# Fitting an antibody around an asparagine on CL888_03780

An asparagine sits in a short loop between two strands of the bacterial nucleoid-associated protein CL888_03780. Our starting antibody Fv meets it with both chains, flanked by hydrophobic side chains and acidic helix residues.

Target, possibly one domain of the protein: MFGNMKEMLKQAQNMKSQMKKIKKELESIEVEGVSANGACKITMTADMKTKNVEIDETLLSSEAYVIENAIKIAVNDALEDAKDTSAKKLKAVTGGLTDGLPGF

Starting Fv: VH: QVQLVQSGAEVKKPGASVKVSCKASGYTFTKYYIHWVRQAPGQGLEWMGWIKGSGSNTNFAQIFQGRVTLTRDTSISTAYMDLNRLKSDDTAVYYCARSRLLDRGGYYLGMDVWGAGTTVTVSS VL: DIQMTQSPSSLSASVGDRVTITCQASQDIGKFLNWYQQQPGKAPKLLIYDASKLHTGVPSRFSGSGSGTDFTFTISSLQPEDIGTYYCQQGFNGSTFGGGTKLEIK

Structure prediction before any mutation:
Amino acid sequence: MFGNMKEMLKQAQNMKSQMKKIKKELESIEVEGVSANGACKITMTADMKTKNVEIDETLLSSEAYVIENAIKIAVNDALEDAKDTSAKKLKAVTGGLTDGLPGF
Amino acid sequence: QVQLVQSGAEVKKPGASVKVSCKASGYTFTKYYIHWVRQAPGQGLEWMGWIKGSGSNTNFAQIFQGRVTLTRDTSISTAYMDLNRLKSDDTAVYYCARSRLLDRGGYYLGMDVWGAGTTVTVSS
Amino acid sequence: DIQMTQSPSSLSASVGDRVTITCQASQDIGKFLNWYQQQPGKAPKLLIYDASKLHTGVPSRFSGSGSGTDFTFTISSLQPEDIGTYYCQQGFNGSTFGGGTKLEIK
Repeated sequence: MFGNMKEMLKQAQNMKSQMKKIKKELESIEVEGVSANGACKITMTADMKTKNVEIDETLLSSEAYVIENAIKIAVNDALEDAKDTSAKKLKAVTGGLTDGLPGF
Repeated sequence: QVQLVQSGAEVKKPGASVKVSCKASGYTFTKYYIHWVRQAPGQGLEWMGWIKGSGSNTNFAQIFQGRVTLTRDTSISTAYMDLNRLKSDDTAVYYCARSRLLDRGGYYLGMDVWGAGTTVTVSS
Repeated sequence: DIQMTQSPSSLSASVGDRVTITCQASQDIGKFLNWYQQQPGKAPKLLIYDASKLHTGVPSRFSGSGSGTDFTFTISSLQPEDIGTYYCQQGFNGSTFGGGTKLEIK
């Protein structure tokens, strides 16, 4: 009974260390969100920090609400890619224990 | 030479699943989307969804949500479309096509290269 | 999903005629509309992107115009090889094809 507890604590400490490492890796992994035939491109890190916003002049000639919609679409596209990327990295370490948890 | 090579024709029964492959060559696979577009006999083009070559993020037409899964293997530059719970009206030619993200300087995002299509027949 | 309404659904014209096809989006998509030709038994072929820009190798008799919700595709002088079905496609949010326009040569 207590031998299983010692083994579980060591596994928990190893997982905590690996997760700290992965969170640091996510800061350097970049993802892209896109809209408007690619005229709007958002670059984010996998930990959801925006790195770059590119808007082509083809989109800039549009009405403001078209530009705003394109940005919204591209941001949401990038956020979904960041979420997928972070979830896959965490799943590889945790064996799926963190499935569906935000922030990992 | 840029090309997309699709897997061969499939005959399936209702309720089954099908997996169609699309192997890319002649370009940097991870810089493009792969789109899946189908065409039933005598009908128009129907967009199913896309997957990014560099990730697993997908977007689907609402009618296909829950039935289609798009995946890819960047090590062999290949995209896959899985359609489950097949019905007779899923009989169609299934195309893959690529589109590129705009770089600064005016690249376009049209579907500029298409596969030859894969015929999927669903019959009892 | 953004809906695309294409008209006419079919048309018949003679060599040398000016042909016009229209496409209407259910919401403002800027200039982010593309045009394709599909000849019988073949995969579609990109003709025009961003409403008006010709794809590489496409003859100058093909043109496109419009922005927002209303778009026009034109063949200035119809040629025998222009037979096929023409599709518009929005690229603003995901993708949506119009219903197609079947073009027959008299």

Numbering is sequential along each chain, which makes that asparagine target N37. Every structure and outcome here is a model's prediction, untested by experiment. Each mutant is built on and compared with the working design, the best so far.

## Heavy-chain L102->R, light-chain F32->W and N93->D

Heavy-chain L102, in CDR-H3, rests on target G38 and A39. Light-chain F32, in CDR-L1, covers target A36, N37, A39, T58 and L59, while N93, in CDR-L3, touches target I73.

Here's my read on this trio: probably a gain in affinity. R102 adds backbone hydrogen bonds to target N37 and K41 and reaches D56. W32 hydrogen-bonds to the target's A36 backbone, and D93 stays on I73. The added bonds may help, though no single substitution can take credit. All three carry forward.

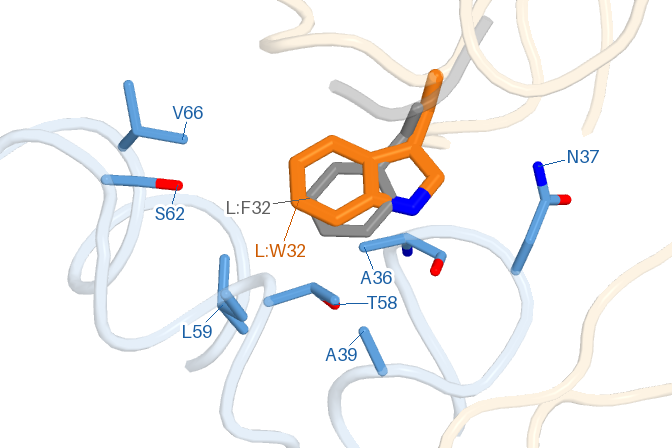
Light-chain F32->W near target A36, N37 and L59, with the old side chain gray, the new one orange and target residues blue. Only one of the repeated predictions is pictured each time, with dashes for its possible hydrogen bonds; only those that persist from model to model count as bonds in the text.

## Heavy-chain N57->H and D103->E

Heavy-chain N57, in CDR-H2, hydrogen-bonds to the backbone of target E32 and touches D81. Heavy-chain D103 grazes target K41, E54 and D56.

This mutant should bind more tightly than the working design. H57 keeps the backbone bond and adds hydrogen bonds to target D77 and D81, while E103 only brushes D56. Histidine's ring nitrogens plausibly suit this acidic patch, though its effect isn't isolated. Both substitutions stay.

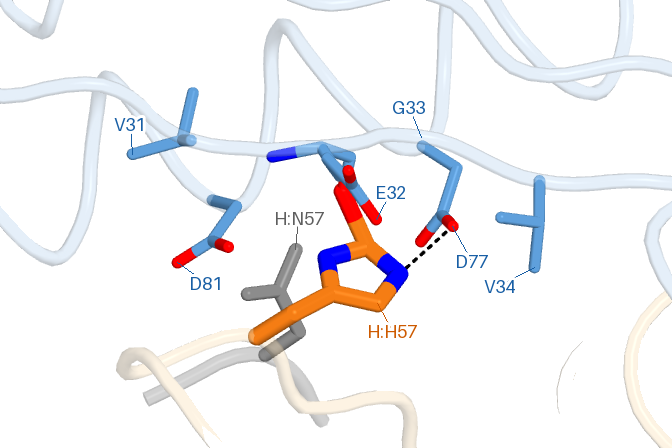
Heavy-chain N57->H among target E32, D77 and D81.

## Heavy-chain R104->H

The binder is altered at heavy-chain R104, which just skims target E54. Its predicted grip loosens.

H104 makes no lasting contact, and heavy-chain Y33 loses its packing on target V34. Arginine's long, positive side chain may attract the glutamate even without a close fit. The working design keeps R104.

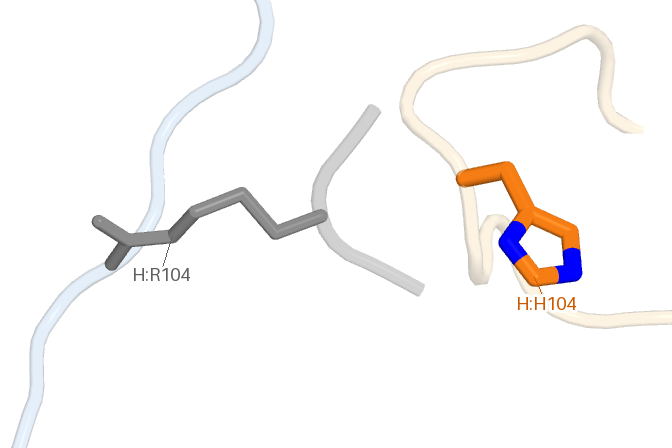
Heavy-chain R104->H, with the old binder overlaid on the new pose and no target residue near enough to draw.

## Heavy-chain N59->G and R104->L, light-chain G91->Y

Heavy-chain N59 and R104 lightly touch target D77 and E54, respectively. Light-chain G91 makes a backbone-to-backbone hydrogen bond with target N37.

My read: probably a large loss in affinity. The model cannot place this mutant reliably, and it is dropped. A tyrosine may crowd the loop that glycine approaches so closely, although losing R104 could also contribute.

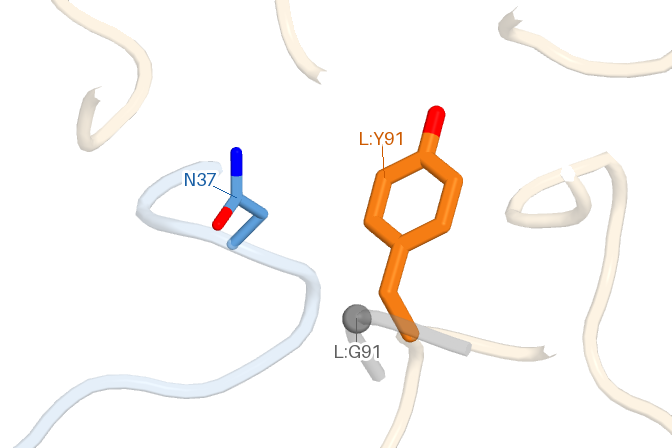
Light-chain G91->Y beside target N37.

## Heavy-chain H57->Y, light-chain W32->Y and F92->W

Heavy-chain H57 bonds to target E32, D77 and D81, and light-chain W32 covers the patch from target A36 to L59. Light-chain F92 bonds backbone to backbone with target A36 and lies against V66, N69, A70 and I73.

This mutant should bind less tightly, so it is set aside. Y32 trades the bond to target A36 for one to T58, and W92 keeps phenylalanine's contacts. Y57 gives up histidine's hydrogen bonds and rests on target V31, my best guess at the cost.

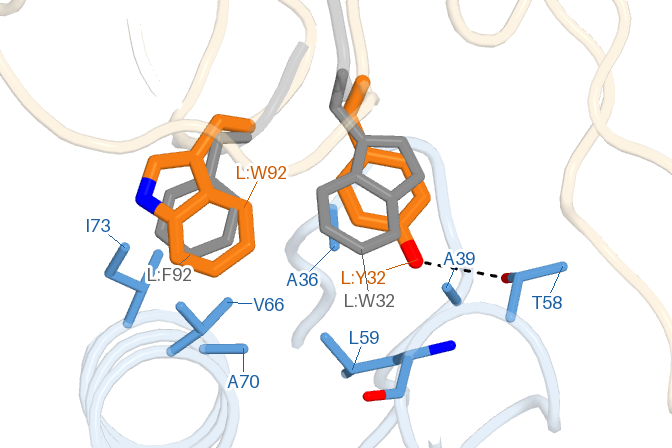
Light-chain F92->W and W32->Y near target A36, T58, L59 and I73.

## Heavy-chain H57->Y and light-chain W32->L

Here the binder changes at heavy-chain H57, partner to the acidic patch, and light-chain W32, which spans target A36, A39 and L59. Its modelled grip loosens sharply.

No dependable pose emerges, and neither substitution is kept. Y57 allowed a pose in the previous mutant, so I suspect leucine is a poor substitute for a broad ring at light-chain 32.

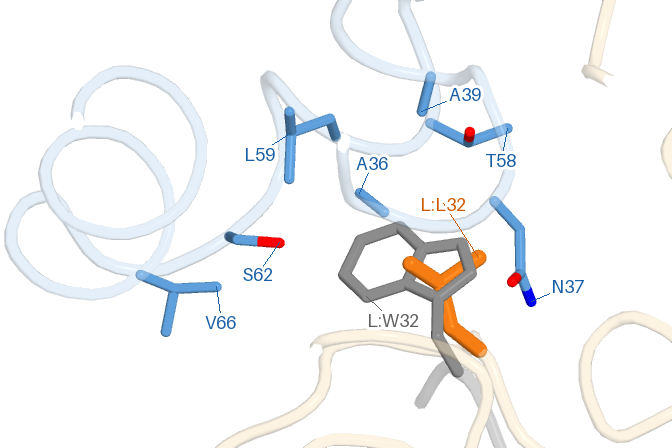
Light-chain W32->L facing target A36, N37, A39 and L59.

## Heavy-chain Y108->H and light-chain F92->Y

Heavy-chain Y108 touches and hydrogen-bonds to target N37. Light-chain F92 sits between target A36 and the helix bearing V66 and I73.

I read this pair as a probable loss in affinity, and it goes no further. H108 has no stable contact. Y92 gains hydrogen bonds to the backbone of target V66 and A70 but loses N69. Burying a hydroxyl there may cost more than those bonds return, though either substitution could be responsible.

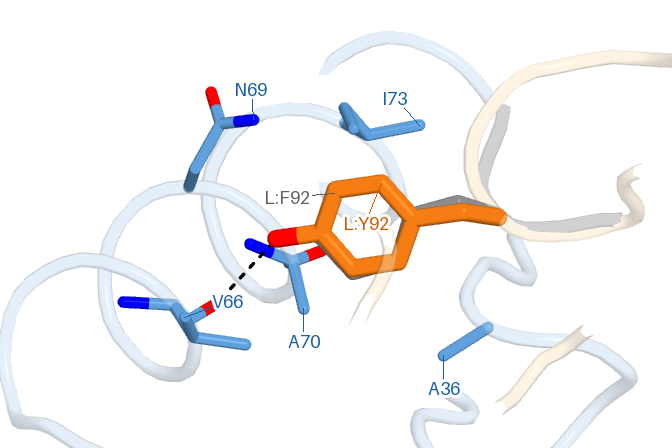
Light-chain F92->Y against target V66, N69, A70 and I73.

## Heavy-chain N59->E and Y108->V, light-chain G91->Y

Heavy-chain N59 brushes target D77, while heavy-chain Y108 and light-chain G91 both hydrogen-bond to target N37.

This mutant should bind far less tightly, and without a trustworthy pose it is discarded. Both G91->Y mutants have fared this way, which fits a lack of room. A glutamate near target D77 could add repulsion.

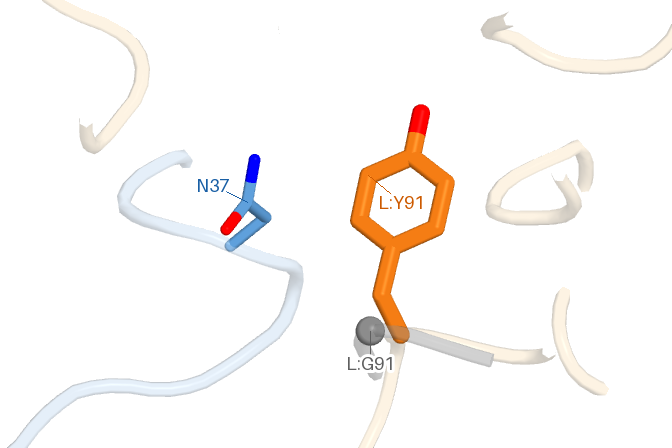
Light-chain G91->Y next to target N37.

## Light-chain W32->L and F92->L

The binder swaps out two light-chain rings that flank target A36, with W32 also touching L59 and F92 also touching I73. Its predicted grip becomes much weaker.

The model settles on no clear arrangement, so the rings remain. Leucine is hydrophobic too, which suggests that size and flat shape matter here.

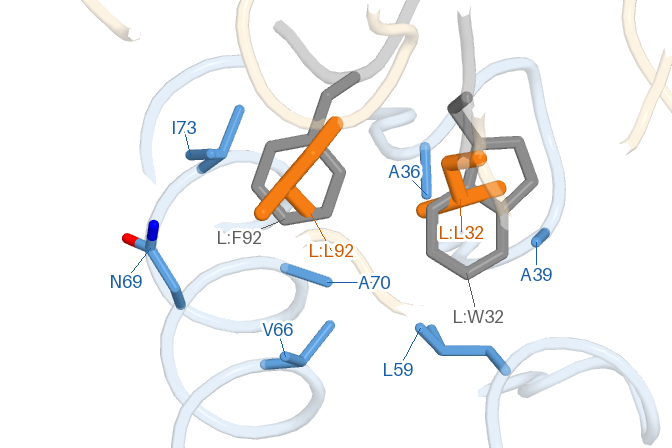
Light-chain F92->L and W32->L around target A36, L59, V66 and I73.

## Heavy-chain H57->N and light-chain F92->S

Heavy-chain H57 bonds to the target's acidic patch, and light-chain F92 covers target V66, A70 and I73.

My read is a probable steep loss in affinity, with no credible pose and nothing carried forward. Earlier designs docked with N57, so the likelier cause is serine leaving that hydrophobic surface uncovered.

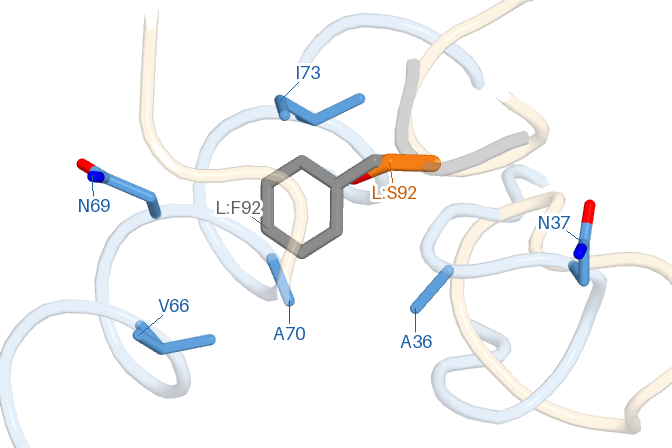
Light-chain F92->S near target A36, V66 and I73, with the mutant overlaid on the earlier pose.

## Heavy-chain S56->A and light-chain F92->Y

Heavy-chain S56 has no persistent target contact in the working design, whereas light-chain F92 lies along the target helix from V66 to I73.

This mutant should bind less tightly and is not adopted. A56 makes no stable contact either, and Y92 again bonds to the target's helix backbone while losing N69. A second setback with Y92 points toward the hydroxyl, although it is never tested alone.

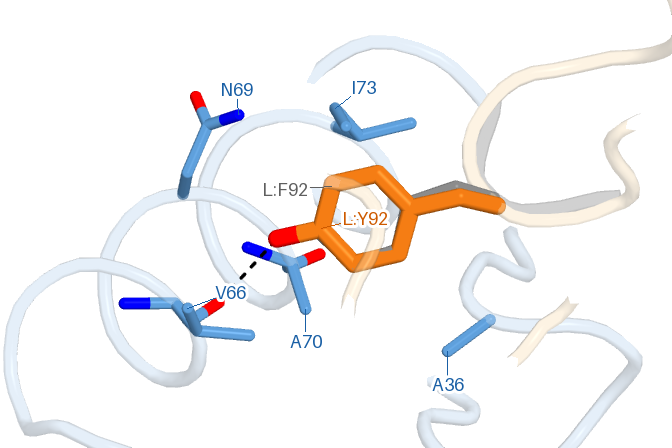
Light-chain F92->Y beside target A36, V66, A70 and I73.

## Light-chain W32->F and D93->T

The binder is altered at light-chain W32, which hydrogen-bonds to the target's A36 backbone, and D93, which touches target I73. Its predicted grip stays about the same.

F32 loses the bond but covers the same residues, and T93 still meets I73. Either both changes matter little or they cancel. The working design stands.

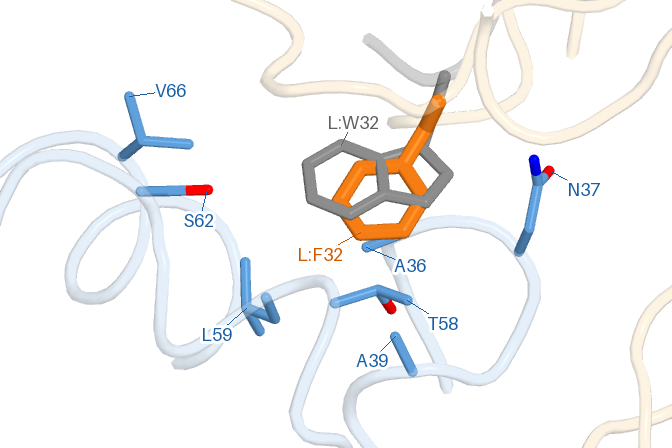
Light-chain W32->F over target A36, N37, T58 and L59.

## Heavy-chain K52->R and light-chain F92->K

Heavy-chain K52 forms a salt bridge with target E32. Light-chain F92 sits on the mostly nonpolar surface of target A36, V66, A70 and I73.

My read on this pair: probably a major loss in affinity. Its pose is unresolved, and it is left behind. Arginine preserves the charge at heavy-chain 52, so I suspect the lysine, which brings a charge to a hydrophobic patch.

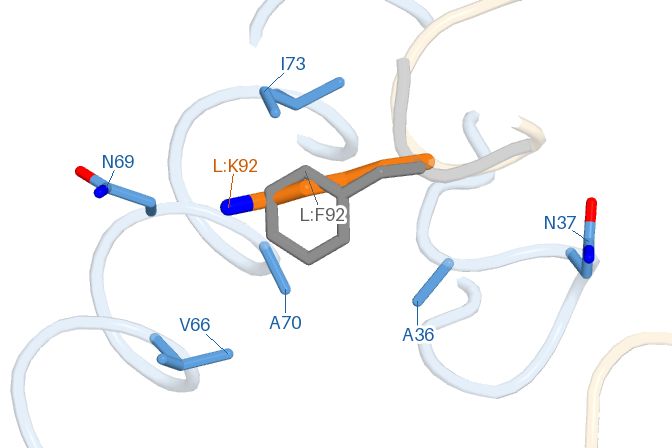
Light-chain F92->K near target V66, A70 and I73, with the mutant superimposed on the earlier pose.

## Heavy-chain S56->Y and Y108->F

Heavy-chain S56 holds no regular contact, while Y108 hydrogen-bonds to target N37.

This mutant should bind about as well as the working design, which stays unchanged. Neither new ring engages the target consistently, though heavy-chain R104 now packs against target E54. The Y108 bond therefore looks dispensable, unless other changes offset its loss.

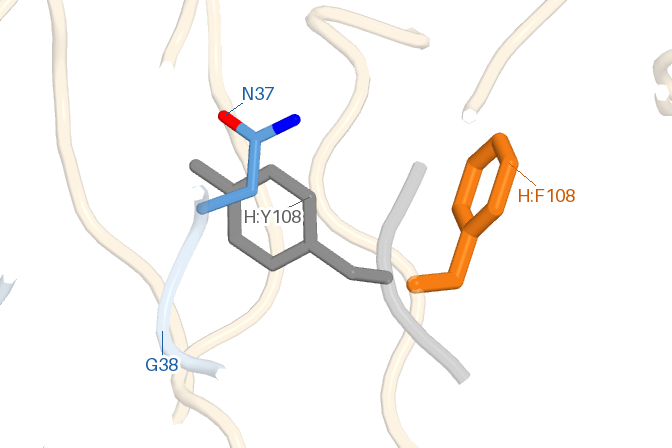
Heavy-chain Y108->F near target N37 and G38.

## Light-chain W32->F

The binder changes only at light-chain W32, which bonds to the backbone of target A36 and covers N37, A39, T58 and L59. Its predicted grip tightens, and F32 is kept.

Phenylalanine touches the same residues without the hydrogen bond, so contacts don't explain the gain; the smaller ring may simply fit better. In hindsight, D93->T probably cancelled this benefit earlier, and the first mutant likely gained through L102->R, N93->D or both.

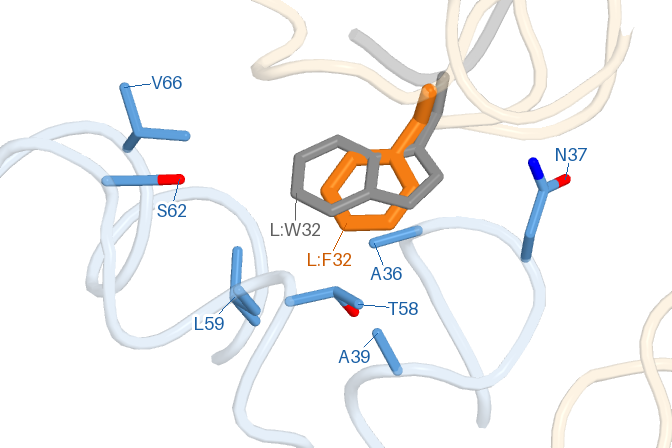
Light-chain W32->F against target A36, A39, T58 and L59.

## Heavy-chain L101->S and G110->L

Both positions are in CDR-H3. Heavy-chain L101 leans on target V34, and G110 has no lasting contact.

Here's my read: probably a gain in affinity, and both substitutions stay. S101 makes no stable contact, but heavy-chain W50 picks up target V34 and Y33 hydrogen-bonds to target E32. Heavy-chain L110 and L109 now pack on target N37 as Y108 leaves it. Shifting bulk along the loop may seat the asparagine more snugly, though the two effects can't be separated.

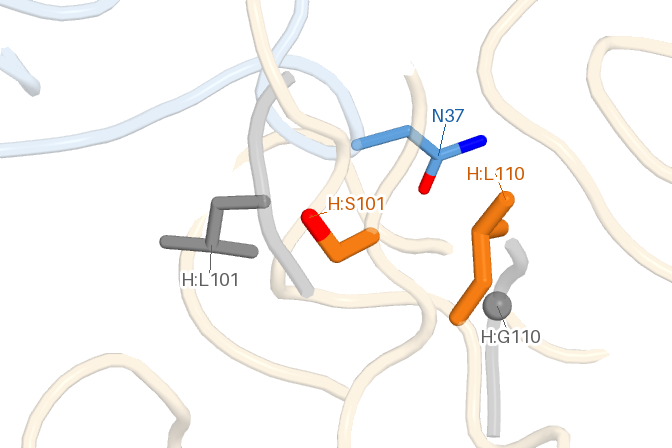
Heavy-chain L101->S and G110->L near target N37, with the old binder overlaid on the new pose.

## What this target wants

That last mutant is the best overall, with a confidently modelled interface and predicted binding far stronger than the start's. It carries heavy-chain N57->H, L101->S, L102->R, D103->E and G110->L, plus light-chain N93->D.

Final Fv: VH: QVQLVQSGAEVKKPGASVKVSCKASGYTFTKYYIHWVRQAPGQGLEWMGWIKGSGSHTNFAQIFQGRVTLTRDTSISTAYMDLNRLKSDDTAVYYCARSRSRERGGYYLLMDVWGAGTTVTVSS VL: DIQMTQSPSSLSASVGDRVTITCQASQDIGKFLNWYQQQPGKAPKLLIYDASKLHTGVPSRFSGSGSGTDFTFTISSLQPEDIGTYYCQQGFDGSTFGGGTKLEIK

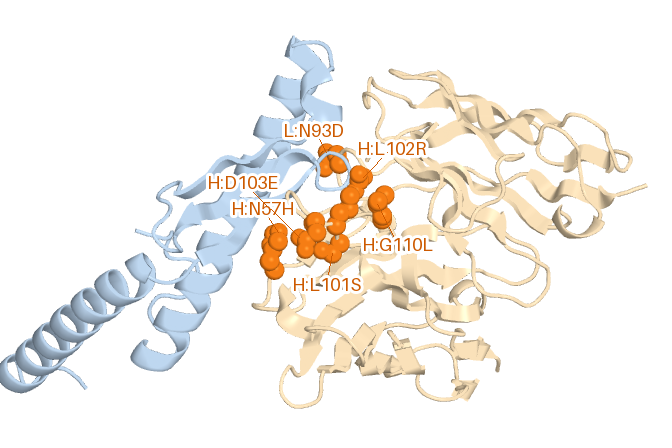
The final complex, with the target pale blue, the binder pale orange and side chains that differ from the start as orange spheres.

The predictions favor enclosing target N37. Light-chain N34, D50 and the G91 backbone supply hydrogen bonds, while heavy-chain L109 and L110 provide hydrophobic packing. Phenylalanine is preferred on both sides of target A36, with light-chain F32 reaching L59 and F92 covering V66, A70 and I73.

Along the acidic edge, the models favor positive or hydrogen-bonding side chains: heavy-chain K52 and H57 near target D81, Y33 at target E32, and R104 over histidine. Aspartate looks preferable to threonine at light-chain 93.

The largest predicted losses all come from combined substitutions, but they argue against bulk at light-chain 91, leucine at light-chain 32, and nonaromatic residues at light-chain 92. Extra hydrogen bonds alone are a poor guide, since the predictions favor plain phenylalanine over larger or more polar rings at light-chain 32 and 92.